Side-chain replacements in a minibinder against a DUF3127 domain-containing protein

A tryptophan projects from one strand of the target, a DUF3127 domain-containing protein, into a site where aromatic rings lie among arginines and acidic residues. A 72-residue minibinder of three helices meets this surface mainly through helix 3.

Target sequence: MEFEGTVYKILPVTKGTSARGEWQRQDVVFEMNEGSFTRKICVTFFNKPEDVARLKEGSTYNVSVNIESREYNGRWYTDIRAWRLQPKQEAAAAPMPDMPPIAEEPSYASAPAQVDDLPF

Starting binder sequence: SYEEVYRIALEGLAELEKQGVKSMKDAFKQLKKLVKRVEKKFTDEELEDLIFIFIRMAEYLLEEKKAAAANQ

All structures and changes in binding described here come from computation, not experiment. Each trial modifies the incumbent, the best design so far, and its replacements are carried forward only if the variant ranks higher. Residues belong to the binder unless assigned to the target.

Trial 1. Y2R, E39G and D49G replace a loop tyrosine hydrogen-bonded to target E68, a helix 2 residue whose backbone bonds to target R20, and a helix 3 aspartate paired with target R81. Modeling suggests that together they loosen binding. No reliable pose emerges; the lost salt bridge and the helix-weakening glycines are both plausible causes.

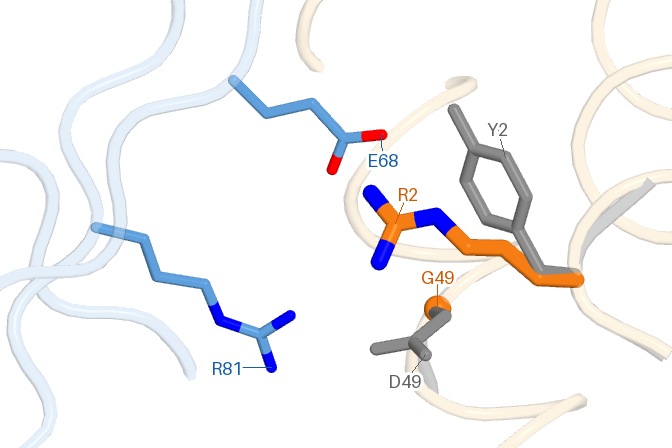
Y2R and D49G overlaid on the earlier pose near target E68 and R81, with old side chains gray, new ones orange and target residues blue. The close-ups each come from a single predicted structure, whose polar contacts are dashed; the text goes by what most predictions agree on, which may be fewer bonds.

Trial 2. Y6Q changes a helix 1 contact with target R70 and E71. In helix 3, F52E removes a ring lying against target T44, F46, D79 and R81, and E59Q neutralizes the partner of target R25. The predicted effect is roughly neutral. The binder, however, sits differently, with Q6 at target T14, E52 at target Y77 and Q59 at target E68 and R70, so the result says little about the original interface.

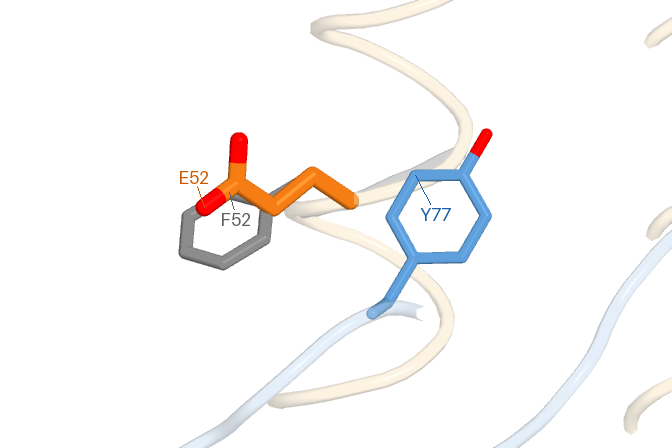
F52E near target Y77, with the old binder overlaid on the new pose.

Trial 3. M57I puts a branched side chain where helix 3 touches target Y72. This binder is predicted to be comparable to the incumbent. I57 contacts target Y72 and Y77, suggesting that either hydrophobic residue fits, although R56 loses its salt bridge to target D27.

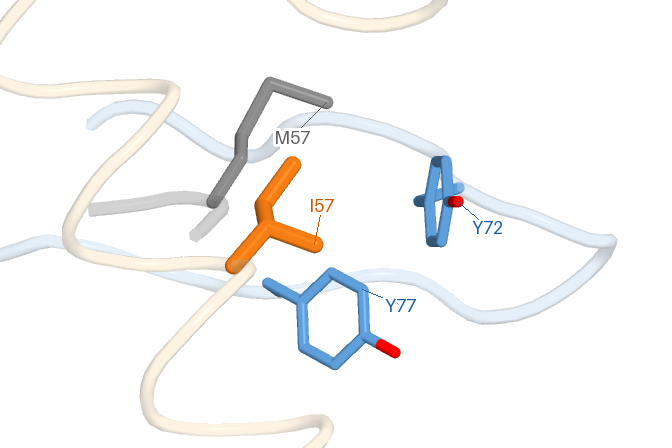
M57I beside target Y72 and Y77.

Trial 4. Y2N removes the ring resting on target E68, while E17T shortens a helix 1 residue hydrogen-bonded to target Y72 and N73. Computed binding is about as strong as in the incumbent. N2 finds no lasting partner and T17 only grazes target Y72, so the old contacts appear dispensable, unless a new one between V35 and target A19 compensates.

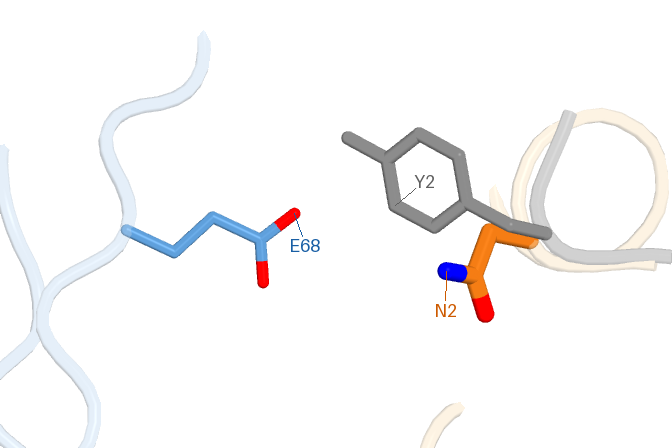
Y2N near target E68.

Trial 5. Y6E replaces the helix 1 tyrosine that lies against target R70 and bonds to the backbone of target E71. The modeled complex suggests tighter binding, and the variant becomes the incumbent. E6 keeps the packing but not the hydrogen bond; elsewhere, R56 settles against target R25 and E64 bonds to target Y77. A negative charge probably suits the nearby arginine, although no salt bridge appears here.

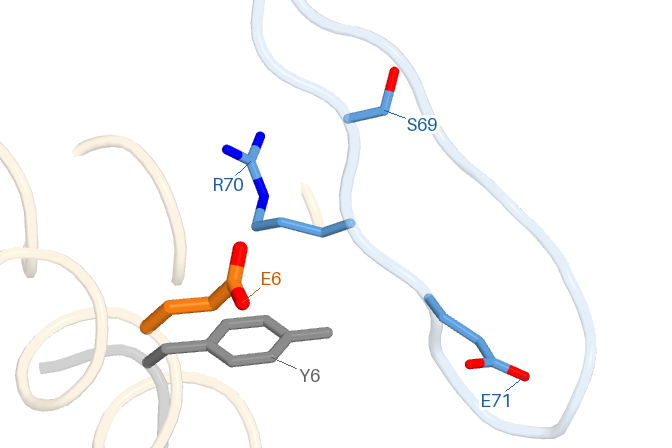
Y6E beside target S69, R70 and E71.

Trial 6. Y2K replaces the tyrosine now bonded to target E68 and R70, and E48V removes a helix 3 glutamate that engages target F46, N47 and R81. The predicted effect is detrimental. K2 pairs with target E68, but V48 retains only the contact with target F46. Losing the glutamate's hydrogen bond and salt bridge may be the cost, though neither replacement is tested alone.

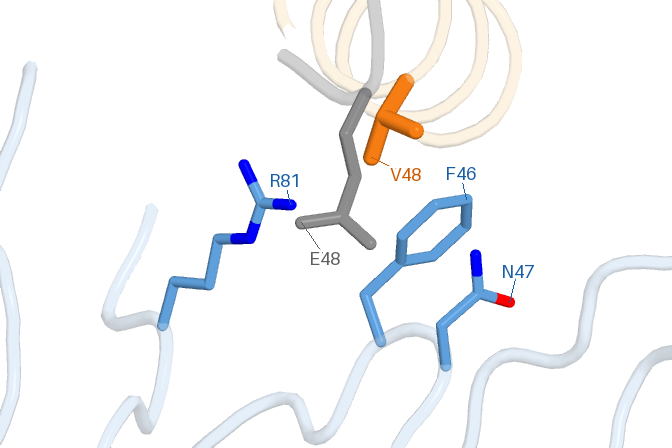
E48V among target F46, N47 and R81.

Trial 7. A14Q enlarges a helix 1 residue grazing target Y72, F52Y adds a hydroxyl to the ring beside target F46, and I53T makes a helix 3 contact with target R70 polar. This binder is predicted to be weaker than the incumbent. Q14 lies against target Y72, Y52 keeps the ring's partners, and T53 bonds to target R70, which E6 leaves. Shielding the added polar groups from water may cost more than their contacts repay.

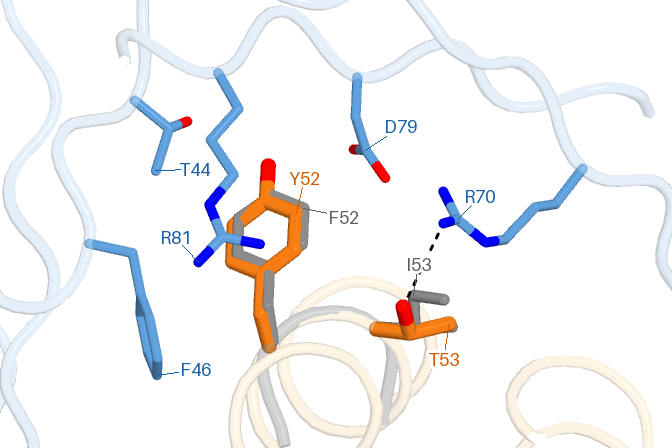
F52Y and I53T with target T44, F46, R70, D79 and R81.

Trial 8. L47F enlarges a helix 3 leucine that rests on target loop residue R20. In this variant, computed binding is weaker than in the incumbent. F47 keeps that contact and adds target S18, while polar contacts appear elsewhere. These gains do not explain the decline.

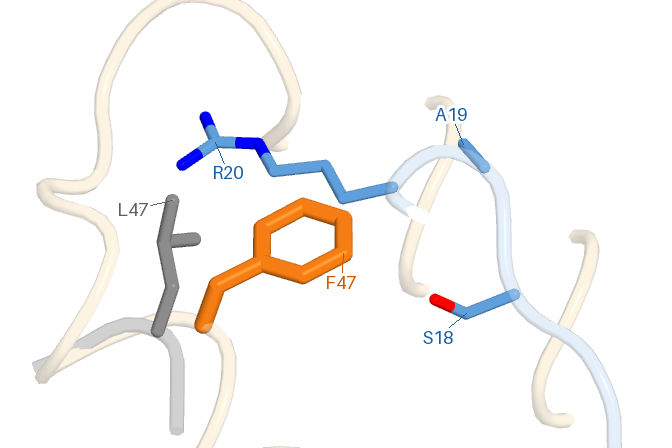
L47F beside target S18, A19 and R20.

Trial 9. F28K replaces a helix 2 ring touching target G16 and W23, and E64D shortens the helix 3 acid that engages target R75 and Y77. The model suggests that the pair tightens binding, and both are carried forward. K28 still lies against target W23 and now bonds to the backbone of target K15; D64 preserves the glutamate's interactions. Lysine may help by combining a hydrocarbon stem with a polar tip, but its contribution is not isolated.

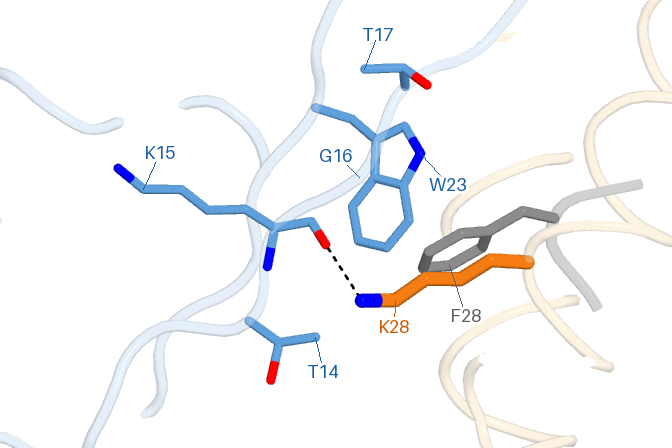
F28K with target K15, G16 and W23.

Trial 10. A14R alters a residue whose backbone bonds to target Y72, D49Q neutralizes the partner of target R81, and F52H puts a polar ring in place of the one beside target F46. The predicted effect is strongly detrimental. R14 and Q49 have no stable partners, and H52 moves to target Y77 and T78. Removing a salt bridge and hydrophobic packing together probably dislodges helix 3.

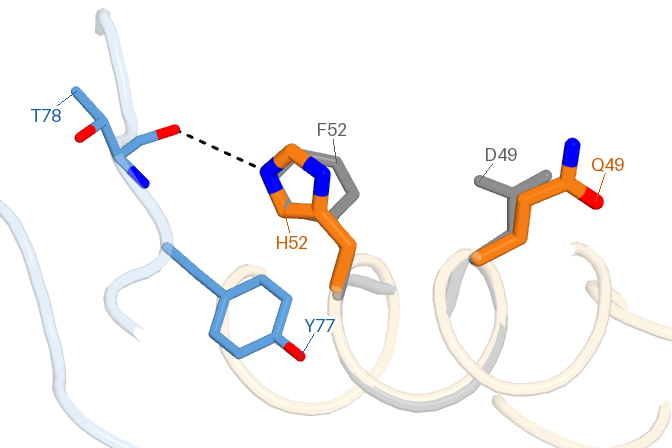
F52H and D49Q with target Y77 and T78, the old binder overlaid on the new pose.

Trial 11. K32P changes a helix 2 contact with target T17. In helix 3, Y60R replaces a tyrosine engaging target Y77, T78 and D79, and L61V trims a contact with target Y72. The binder is predicted to roughly match the incumbent. P32 touches target S18, and V61 keeps its partner. R60 preserves much of the tyrosine's role and pairs with target D79, a gain perhaps offset by repulsion from target R70.

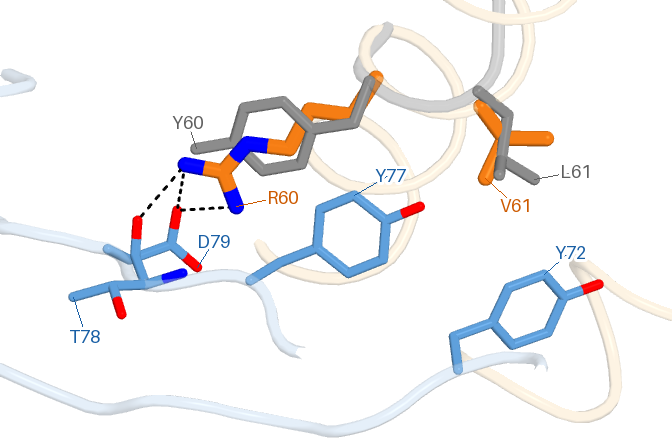
Y60R and L61V with target Y72, Y77, T78 and D79.

Trial 12. L50I and A58S alter helix 3 residues that make no sustained contact with the target. Computed binding is stronger than in the incumbent, and both are retained. Neither new residue engages the target, so contacts offer no explanation; a change in the binder's internal packing is one possibility.

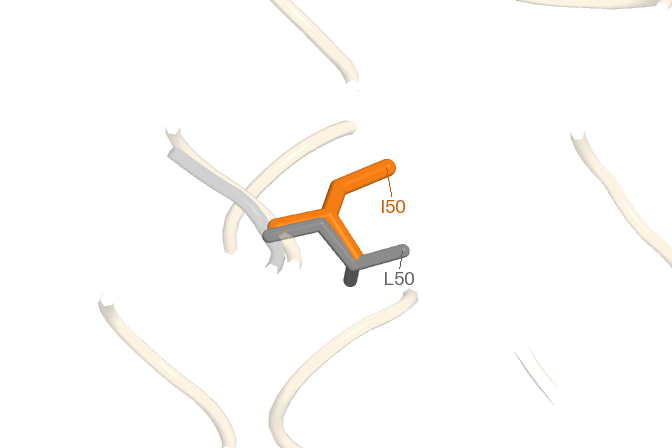
L50I, with no target residue near enough to draw.

Trial 13. I55R introduces a charge where helix 3 meets target W23, and L61F enlarges the leucine against target Y72. Modeling suggests that they loosen binding greatly. The binder can no longer be placed reliably. Arginine may suit the tryptophan contact poorly, or phenylalanine may crowd the tyrosine.

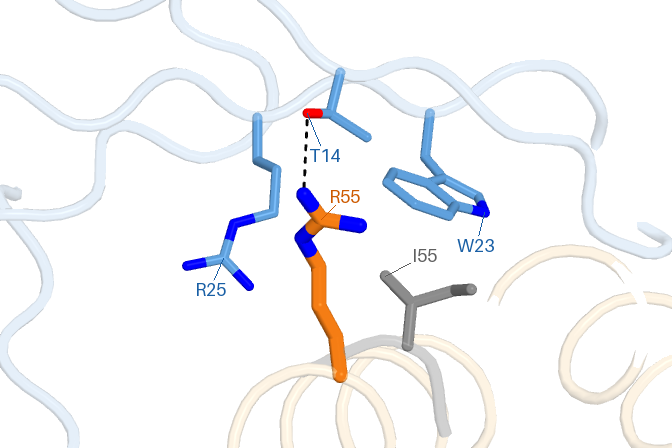
I55R with target T14, W23 and R25.

Trial 14. K28Y replaces the lysine at target K15 and W23, I53M alters the contact with target R70, and D64E restores the longer acid at target R75 and Y77. The predicted effect is severely detrimental. Y28 and M53 keep the packing and E64 adds some, but the bond to the target K15 backbone disappears. This agrees with trial 9 in favoring K28 with D64, although M53 may also contribute.

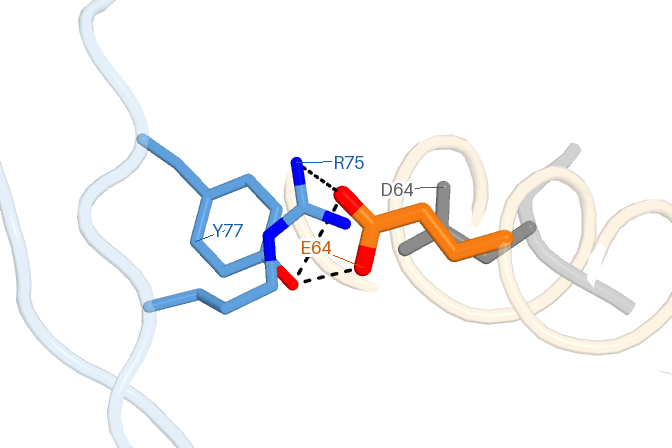
D64E beside target R75 and Y77.

Trial 15. In helix 3, D44W replaces the acid paired with target R20, and I55G removes the side chain against target W23. This binder is predicted to be far weaker than the incumbent. W44 touches target R20 and W23 but cannot form the salt bridge, and G55 merely brushes target R25. Lost charge pairing, lost packing and a more flexible helix could all contribute.

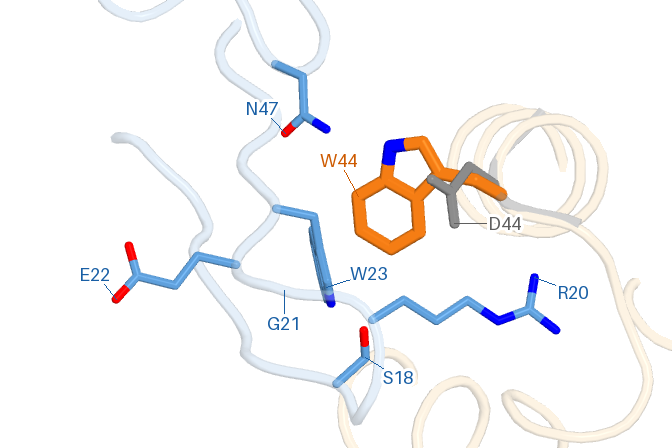
D44W near target R20 and W23, with the old binder overlaid on the new pose.

Trial 16. Y2L, L47F and I53L change the tyrosine bonded to target E68 and R70, the leucine on target R20 and the isoleucine on target R70. Computed binding is much weaker than in the incumbent. L2 disengages, F47 and L53 keep their partners, and L61 leaves target Y72. L47F, unfavorable alone in trial 8, probably accounts for part of the loss.

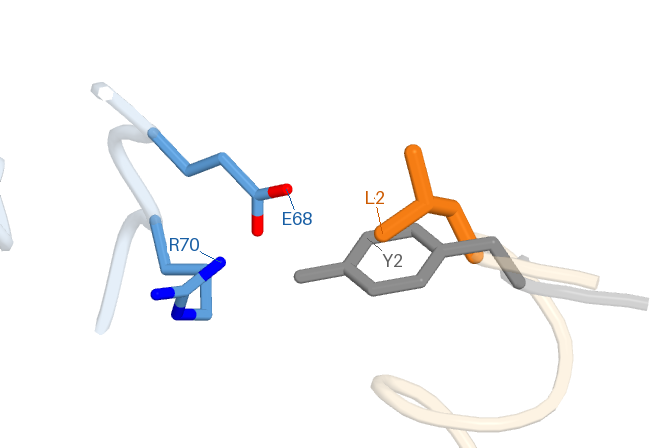
Y2L near target E68 and R70.

Trial 17. V5P places proline early in helix 1, at a position with no regular target partner. The modeled complex suggests essentially unchanged binding. P5 also stays clear of the target, while Y2 releases target E68 and R70, again implying that those contacts matter little.

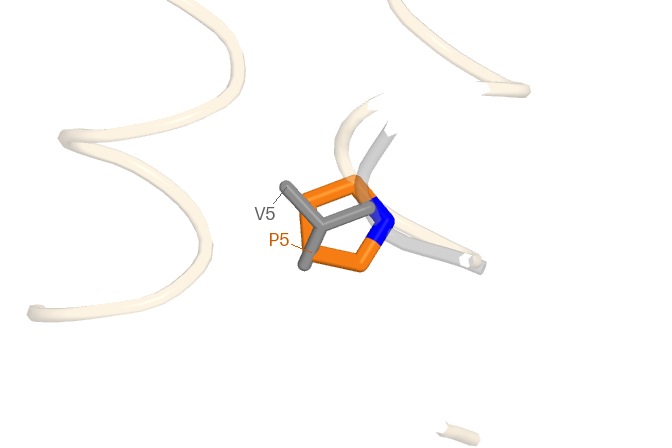
V5P, with no target residue close enough to show.

Trial 18. F52I exchanges the ring against target T44, F46, D79 and R81 for a smaller, branched side chain. The predicted effect is strongly detrimental. I52 reaches only target F46 and R81, and Y60 loses its hydrogen bond to target D79. Hydrophobicity alone seems insufficient: in this pose, a broad nonpolar ring appears to span the patch best.

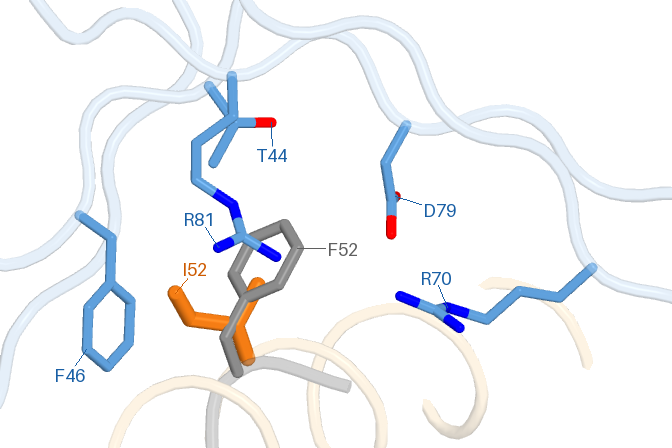
F52I with target T44, F46, R70, D79 and R81.

Trial 19. V5P and V21M change helix 1 and loop positions without steady target partners, while L61V shortens the leucine on target Y72. Computed binding is stronger than in the incumbent, and all three are kept. P5 and M21 stay off the target, V61 holds its contact, and Y2 disengages. V5P alone is neutral, as is the earlier combination containing L61V, which hints at V21M or a joint effect, but the contacts do not explain the gain.

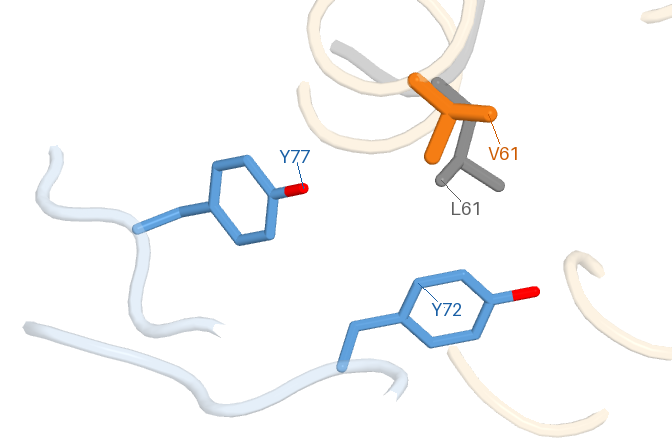
L61V beside target Y72 and Y77.

The best design overall is that of trial 19, which carries V5P, Y6E, V21M, F28K, L50I, A58S, L61V and E64D. It has a confidently modeled interface and is predicted to bind far better than the starting design.

Final binder sequence: SYEEPERIALEGLAELEKQGMKSMKDAKKQLKKLVKRVEKKFTDEELEDIIFIFIRMSEYVLEDKKAAAANQ

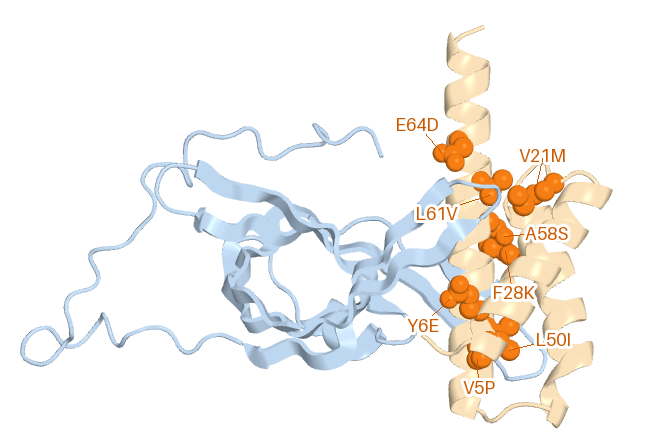
The final complex, with the target pale blue, the binder pale orange and side chains that differ from the start as orange spheres.

The predictions favor an interface carried by a hydrophobic face on helix 3. The clearest preferences are phenylalanine at position 52, spanning target T44, F46, D79 and R81, and leucine over phenylalanine at 47, against target R20. Isoleucines at 51 and 55 cover target W23, another at 53 meets target R70, and M57, Y60 and V61 cover target Y72 and Y77, with some latitude in their identity.

Around this core, the favored designs set acids against the target's arginines: E6 at target R70, D44 at target R20, D49 at target R81, E59 at target R25 and D64 at target R75. Of these, only E6 is supported by a single replacement. R56 pairs with target D79, E48 bonds to target N47, and K28 lies on target W23 while reaching the target backbone.

The predictions argue against shrinking the ring at 52 or enlarging 47 and, less directly, against stripping the acids at 44, 48 and 49 or placing arginine or glycine at 55. The contacts of Y2 appear expendable, whereas positions that do not touch the target can still improve predicted binding.